# Changing a minibinder against Sirex odorant binding protein 3

The target is odorant binding protein 3 from Sirex: MKKSFVIWAICFLTFASAVPVDEVEPSEETKNADIRKFCRESTGITLEEIEQLRKDPKNNVLESGKCYVKCMAERSGVEKDGEVQMDVAIVKRPEGVSQEDVEKLISECSGETKSDDLCERSFQRYICFFEKSEKKITIT

The starting binder is: GLSPEEQARRIEKARKRVERLLKEKGGISDEEFEAEYEEIERRLKGEELEEFLEDVSEELLFMPKIDVESFKRIMERLMAKALQ

Predicted structure:
């Protein structure tokens, strides 16, 4: 038997106390990666289409891409039932975009479409944000 | 299921996408990626290897910049997940 095993057994007996179980919360990176994978799988969008949606969203975007935008916005909490959540949008804004910029963008981009198709609504709002922010706001 | 030849083509496509994205971001040399890829290939095969490489590509798509430490952290996290 290894010497380290005996040492471990002694340490367990002398330090066994009611210590709370530490919770390890997933990092922001892990949470975002899980959302992205879920939305990619549920919509069937390809990585090439995601890359295009991030770089040039007005060109040849399919229904899967529009619904990917909706999925990402809803799973991140930025949208709920097709409506932007101002407080969440402000908290999650990218670097270089002020709170005033976000409030203005939401005001200017909220009236673009009232389609019953929530994928189309989210997509048209994303296009508006992307263009009016001079490409600072992309799918995140 | 996929033929071995089609699986190999999908893996090569996924590998090339990772290489392209690393070149676009900078901060990771071809030699550094090749060394990591050799280790990945020892541990993952077939569909698991393809899925891992797609997950790496997705991480890179959403990163404006990358350095060696952040890339290694991503690779370790994704490998740990793949082996679970």
């Amino acid at each position: 038997m290894k010497k380290s095993f005996v040492i471990w057994a002694i340490c367990f007996l002398t330090f066994a106390s009611a210590v709370p179980v530490d919770e390890v919360e997933p990092s922001e990176e892990t949470k975002n990666a899980d959302i992205r994978k879920f939305c990619r799988e549920s919509t069937g969008i390809t990585l090439e289409e995601i890359e295009q949606l991030r770089k040039d969203p007005k060109n040849n975007v399919l229904e899967s891409g529009k619904c990917y935008v909706k999925c990402m916005a809803e799973r991140s909490g930025v949208e709920k039932d097709g409506e932007v959540q101002m407080d969440v949008a402000i908290v999650k804004r990218p670097e270089g975009v002020s709170q005033e910029d976000v409030e203005k963008l939401i005001s200017e981009c909220s009236g673009e479409t009232k389609s019953d198709d929530l994928c189309e609504r989210s997509f048209q709002r994303y296009i508006c944000f992307f263009e009016k922010s001079e490409k600072k706001i992309t799918i995140t | 299921g996929l033929s071995p030849e089609e699986q190999a083509r999908r893996i090569e496509k996924a590998r090339k996408r990772v290489e392209r994205l690393l070149k676009e971001k900078g901060g990771i040399s071809d030699e550094e990626f090749e060394a990591e890829y050799e280790e990945i290939e020892r541990r993952l095969k077939g569909e698991e290897l393809e899925e891992f490489l797609e997950d790496v590509s997705e991480e890179l798509l959403f990163m404006p910049k990358i350095d060696v430490e952040s890339f290694k952290r991503i690779m370790e996290r994704l490998m740990a997940k793949a082996l679970q």

All structures and binding outcomes here are computed predictions, not measurements.

## Helix 3 and its neighbors

How do E58Q and L61T alter the binder's predicted interaction with the target?

It is greatly diminished relative to the baseline, the best design so far, which for now is the starting binder. In helix 3, Glu58 forms a salt bridge with target Arg40 and rests against Arg36 and Leu47, while Leu61 lies against target Leu47, Ile50 and Glu51. Glutamine removes a charge and threonine shrinks a nonpolar surface. Either could explain why the mutant has no reliable placement.

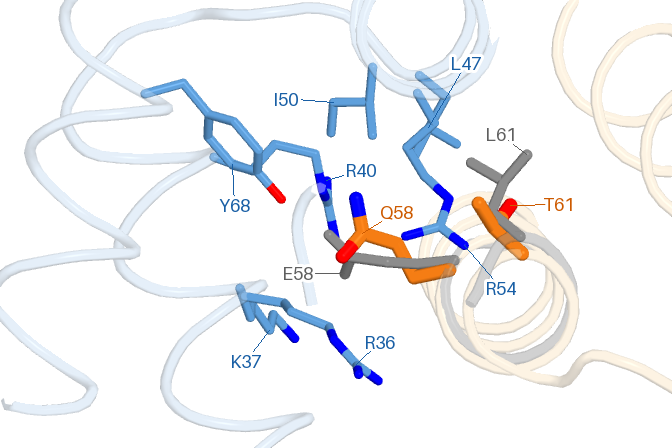
E58Q and L61T are overlaid on the baseline pose near target Arg40, Leu47 and Ile50, with old side chains gray, new ones orange and target residues blue. These views use one predicted model apiece and draw its polar contacts as dashes; the text counts only contacts that most of the models share.

With E58R and K81E, is predicted binding tightened or loosened?

Loosened considerably, and the pose becomes uncertain. Arg58 would bring positive charge to target Arg36 and Arg40. In helix 4, Glu81 would face target Asp34, the former salt-bridge partner of Lys81. Both attractions plausibly become repulsions.

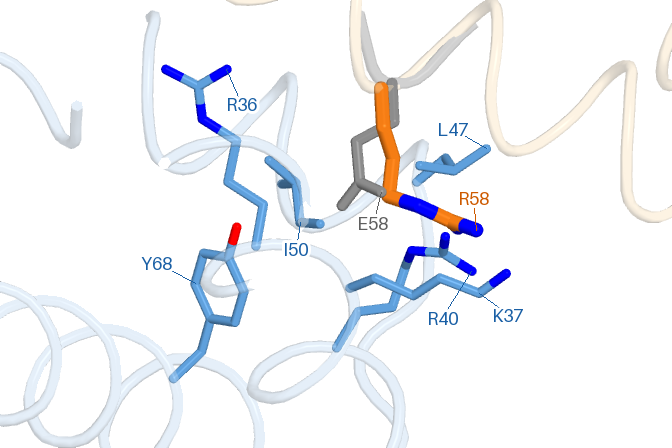
E58R is overlaid on the baseline pose beside target Arg36, Arg40 and Leu47.

Predict the direction in which D55G and L61V shift affinity.

Downward; predicted affinity drops steeply, with no dependable pose. Asp55 in helix 3 pairs with target Lys37 and Arg40, which glycine cannot do, and glycine also tends to loosen helices. Valine at 61 may be too short to cover target Leu47.

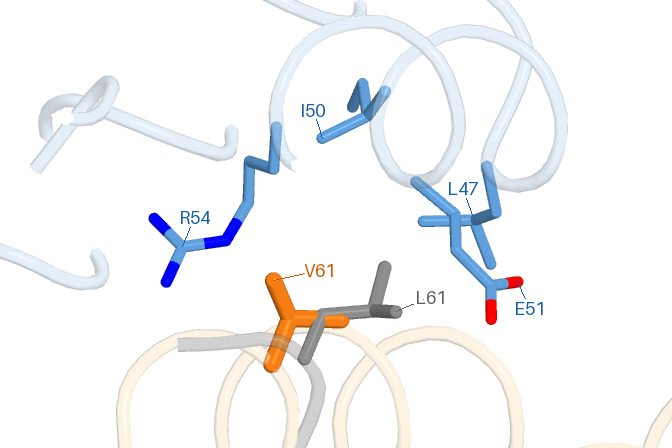
L61V is overlaid on the baseline pose near target Leu47, Ile50 and Glu51.

Is modelled binding gained or reduced with R20V and F62W?

Much reduced, and the binder is no longer placed with confidence. Valine cannot keep the salt bridge from Arg20, in helix 1, to target Glu51. Phe62 in helix 3 nestles among target Arg36, Ile50, Arg54, Met72, Ile139 and Thr140, where a larger ring may not fit.

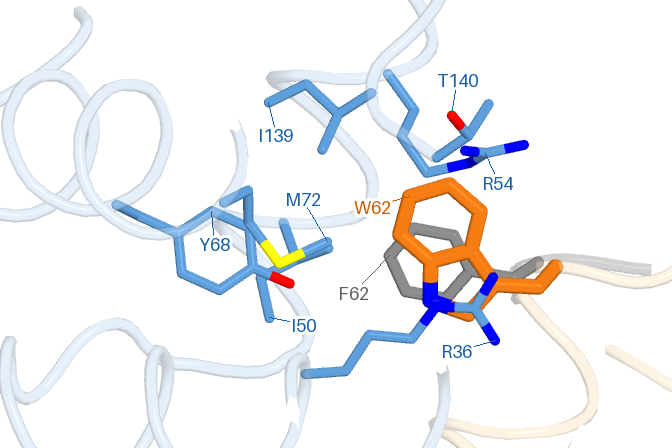
F62W is overlaid on the baseline pose among target Arg36, Ile50, Met72 and Ile139.

If you tried R20K and E58P, what outcome would you anticipate?

A steep decline in predicted binding, with no trustworthy pose. Lysine keeps the positive charge facing target Glu51. Proline is the likelier cause, since it removes the salt bridge to target Arg40 and probably distorts helix 3, but the two are not tested separately.

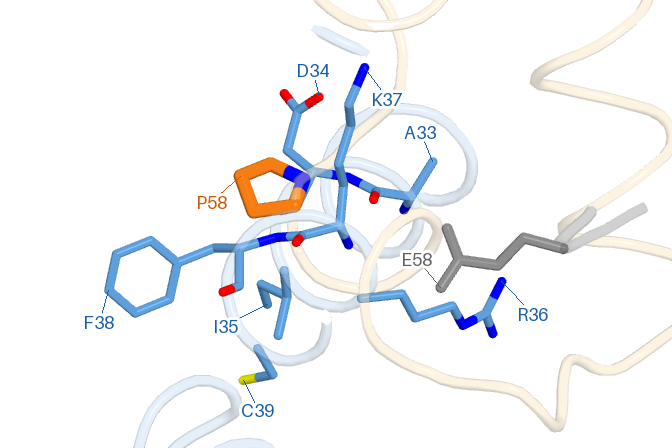
E58P is overlaid on the baseline pose, with target residues Ala33 through Cys39.

## Helices 1, 2 and 4

How do R77F and K81E alter the predicted interaction?

It is greatly diminished, and the placement is uncertain. Arg77 in helix 4 only grazes target Glu29, Thr30 and Ala33, so phenylalanine has no obvious nonpolar pocket to fill. Glu81 again puts an acid opposite target Asp34. Together they remove positive charge from beside an acidic patch, which may explain the loss.

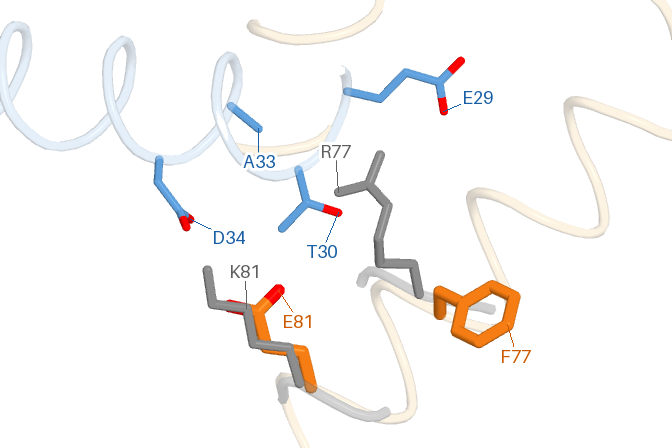
R77F and K81E are overlaid on the baseline pose near target Glu29, Thr30, Ala33 and Asp34.

With E24K and K81L, is modelled binding tightened or loosened?

Loosened sharply, with no convincing pose. Glu24 in helix 1 pairs with target Lys55 but also sits near the like-charged target Glu51. Lysine could relieve that repulsion only by creating another with Lys55. Meanwhile, leucine at 81 gives up the salt bridge to target Asp34.

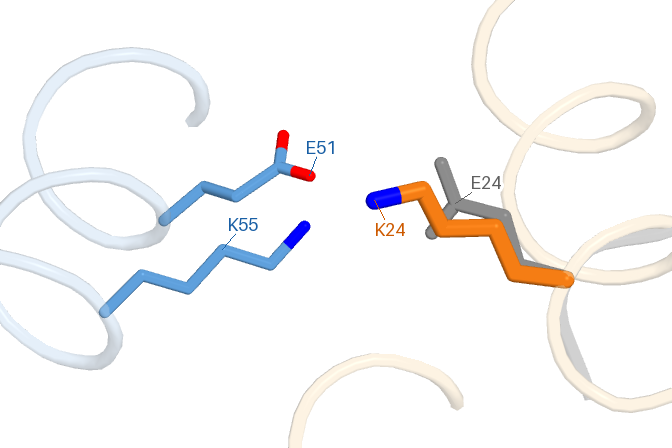
E24K is overlaid on the baseline pose beside target Glu51 and Lys55.

Predict the direction in which A35E and M79L shift affinity.

Upward; predicted affinity rises, and this mutant becomes the baseline. Neither position 35 in helix 2 nor position 79 in helix 4 touches the target consistently, before or after, so contacts do not explain the gain. An effect on the binder's own fold is one possibility.

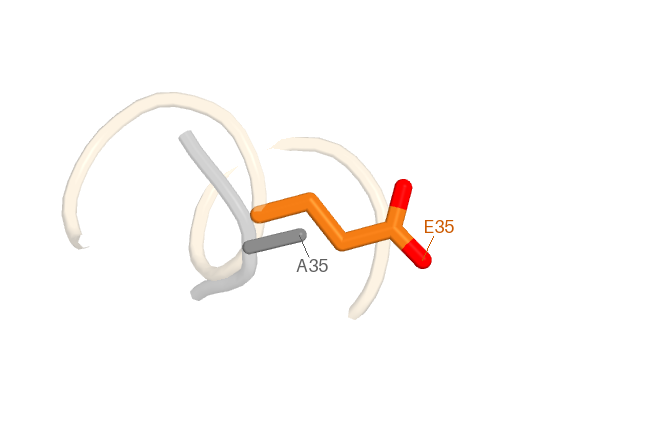
A35E is shown, with no target residue close enough to draw.

## Around target Leu47

Is predicted binding gained or reduced with E24K and L61H?

Heavily reduced, and the pose is unreliable. Lys24 again forfeits the salt bridge to target Lys55. Histidine replaces Leu61 with a polar ring, probably a poor match for target Leu47 and Ile50.

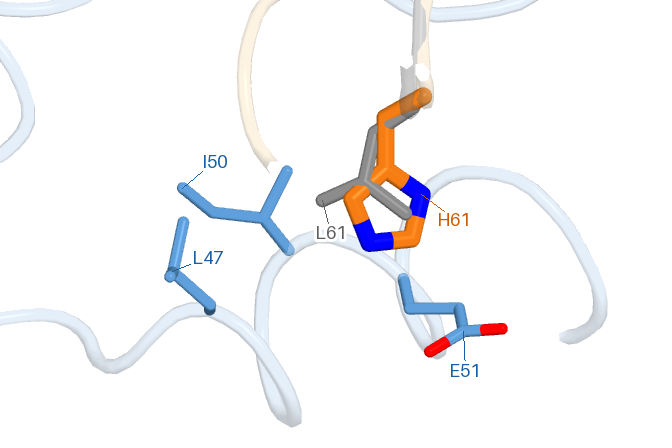
L61H is overlaid on the baseline pose near target Leu47, Ile50 and Glu51.

If you tried R17L and L61I, what outcome would you anticipate?

An improvement in predicted binding, so both changes join A35E and M79L in the baseline. In helix 1, Leu17 keeps the contact Arg17 made with target Leu47 but loses the salt bridge to Glu48. Ile61 still touches target Leu47 and Glu51 and retains the backbone hydrogen bond to Arg54, though it no longer reaches Ile50.

Lost contacts do not explain a gain. More nonpolar surroundings may suit target Leu47, but neither change can be credited alone.

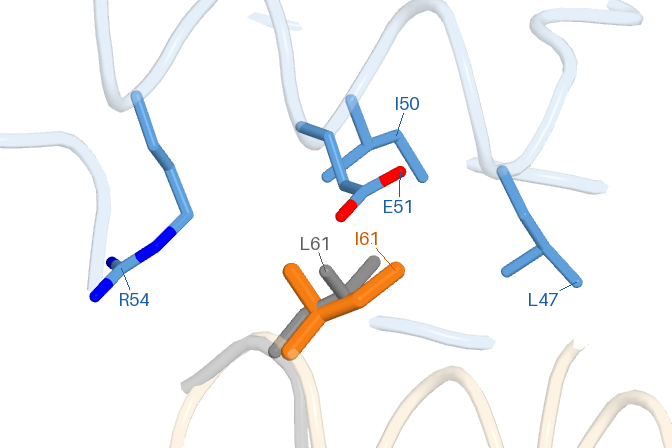
L61I is shown beside target Leu47, Ile50, Glu51 and Arg54.

How do I61W and R73L alter the modelled interaction?

It is severely diminished, with no reliable placement. Tryptophan may be too bulky for the spot Ile61 occupies against target Leu47 and Glu51. In helix 4, leucine removes the salt bridge from Arg73 to target Glu29.

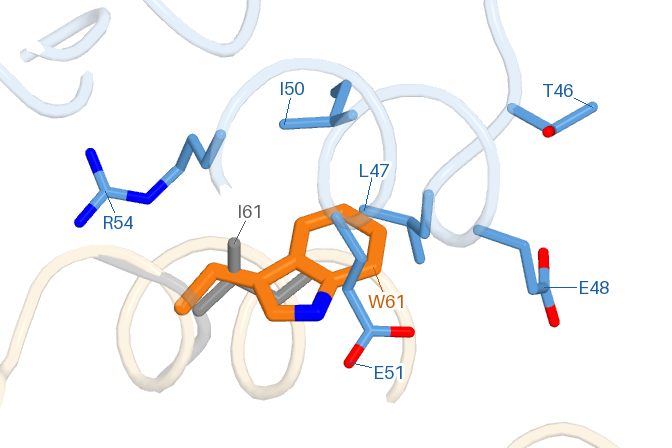
I61W is overlaid on the baseline pose near target Leu47, Ile50, Glu51 and Arg54.

## Along target Arg36, Lys37 and Arg40

With E58Q and F62D, is predicted binding tightened or loosened?

Loosened greatly, despite new polar contacts. Gln58 still touches target Arg36 and Leu47, but trades its salt bridge for hydrogen bonds to Arg40 and Tyr68. Asp62 pairs with target Arg36 and Arg54 while losing the ring's contacts with Ile50, Met72, Ile139 and Thr140. Elsewhere, binder Glu59 gains a salt bridge to target Arg36, and binder Asp55 lets go of Lys37. The new pairings apparently cannot make up for what is lost.

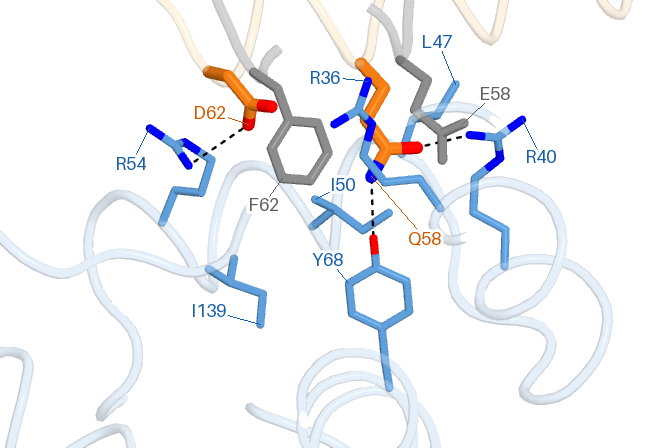
E58Q and F62D are shown among target Arg36, Arg40, Ile50, Arg54 and Tyr68.

Predict the direction in which D55L and I61E shift affinity.

Downward; predicted affinity falls a long way, and the pose is uncertain. Leu55 cannot form the salt bridges Asp55 makes with target Lys37 and Arg40. Glu61 would put a charge against nonpolar target Leu47 and near acidic target Glu51. Both changes look chemically mismatched.

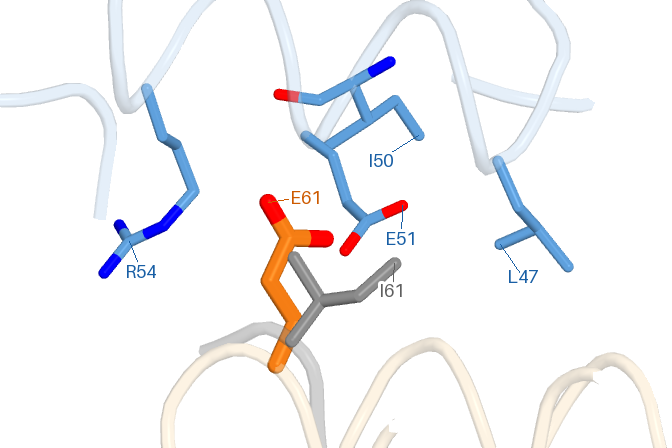
I61E is overlaid on the baseline pose near target Leu47, Ile50 and Glu51.

Is modelled binding gained or reduced with R20L and E58D?

Greatly reduced. Leu20 loses the salt bridge to target Glu51 and finds no lasting contact. The shorter Asp58 pairs with both target Arg36 and Arg40 but no longer reaches Leu47. Binder Leu17 now touches target Glu48 and binder Glu59 pairs with Arg36, while binder Asp55 lies less snugly against Lys37. Length may matter alongside charge at 58, though R20L could also account for the drop.

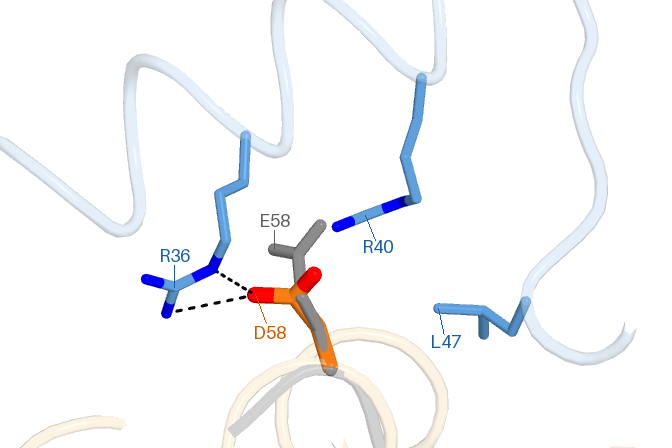
E58D is shown near target Arg36, Arg40 and Leu47, with the baseline binder overlaid on the new pose.

If you tried L17S and E58S, what outcome would you anticipate?

A large decline in predicted binding, with a shifted pose. Ser17 loses the contact with target Leu47. Ser58 only brushes target Arg36, Arg40 and Leu47, and the salt bridge is gone. These small side chains probably leave Leu47 poorly covered.

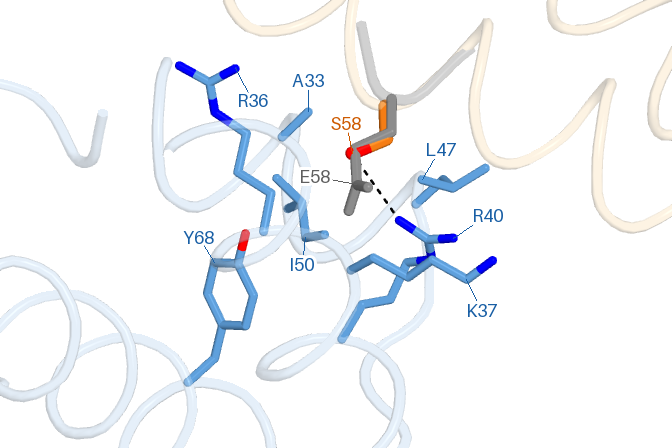
E58S is shown near target Arg36, Arg40 and Leu47.

How do E59I and I61L alter the predicted interaction?

It is greatly diminished, with no dependable pose. Glu59 in helix 3 sits near the like-charged target Glu29, so removing its charge might seem helpful. I61L restores the original leucine beside target Leu47. The contacts do not explain this result. Leucine is tolerated in earlier baselines, which casts suspicion on Ile59, but those baselines have Arg17 rather than Leu17.

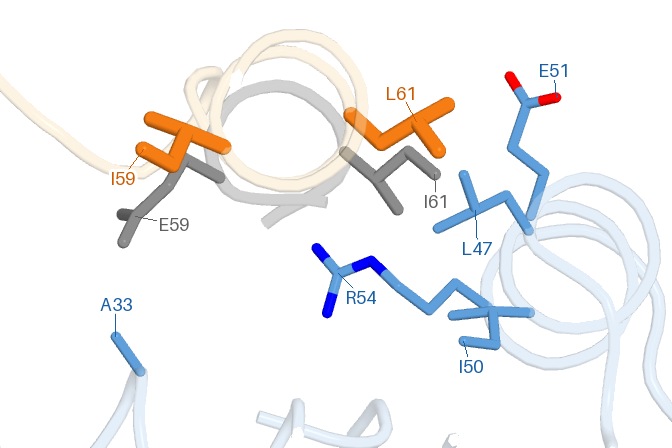
I61L and E59I are overlaid on the baseline pose near target Ala33, Leu47, Ile50 and Arg54.

## What the target wants

The best design carries R17L, A35E, L61I and M79L. It has a confidently modelled interface and is predicted to bind far better than the starting binder.

Its sequence is: GLSPEEQARRIEKARKLVERLLKEKGGISDEEFEEEYEEIERRLKGEELEEFLEDVSEELIFMPKIDVESFKRIMERLLAKALQ

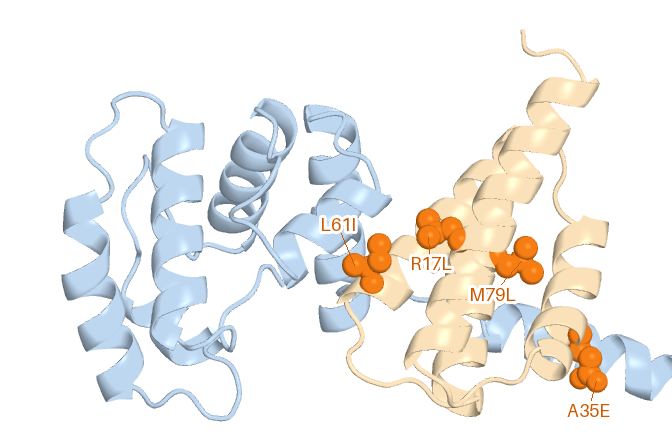
The final complex is shown with the target pale blue, the binder pale orange and the changed side chains as orange spheres.

Every mutant pairs two changes, so preferences at single positions are inferences. The predictions favor an interface carried by helix 3: Asp55 facing target Lys37 and Arg40, Glu58 reaching both Arg40 and Leu47, and Phe62 among Ile50, Met72 and Ile139. They favor medium-sized aliphatic side chains against target Leu47, best of all Leu17 together with Ile61.

Around that center, they favor keeping complementary charges. Binder Arg20, Glu24, Glu51, Arg73 and Lys81 pair with target Glu51, Lys55, Lys37, Glu29 and Asp34, respectively. Binder Glu35 and Leu79 are worth keeping as a pair, though they make no lasting target contact.

The predictions argue against reversing or removing those charges, putting glycine or proline in helix 3, shortening or neutralizing Glu58, and placing small, polar or very bulky residues at 61. They also caution against replacing Glu59, or trading Phe62 for a larger ring or extra salt bridges.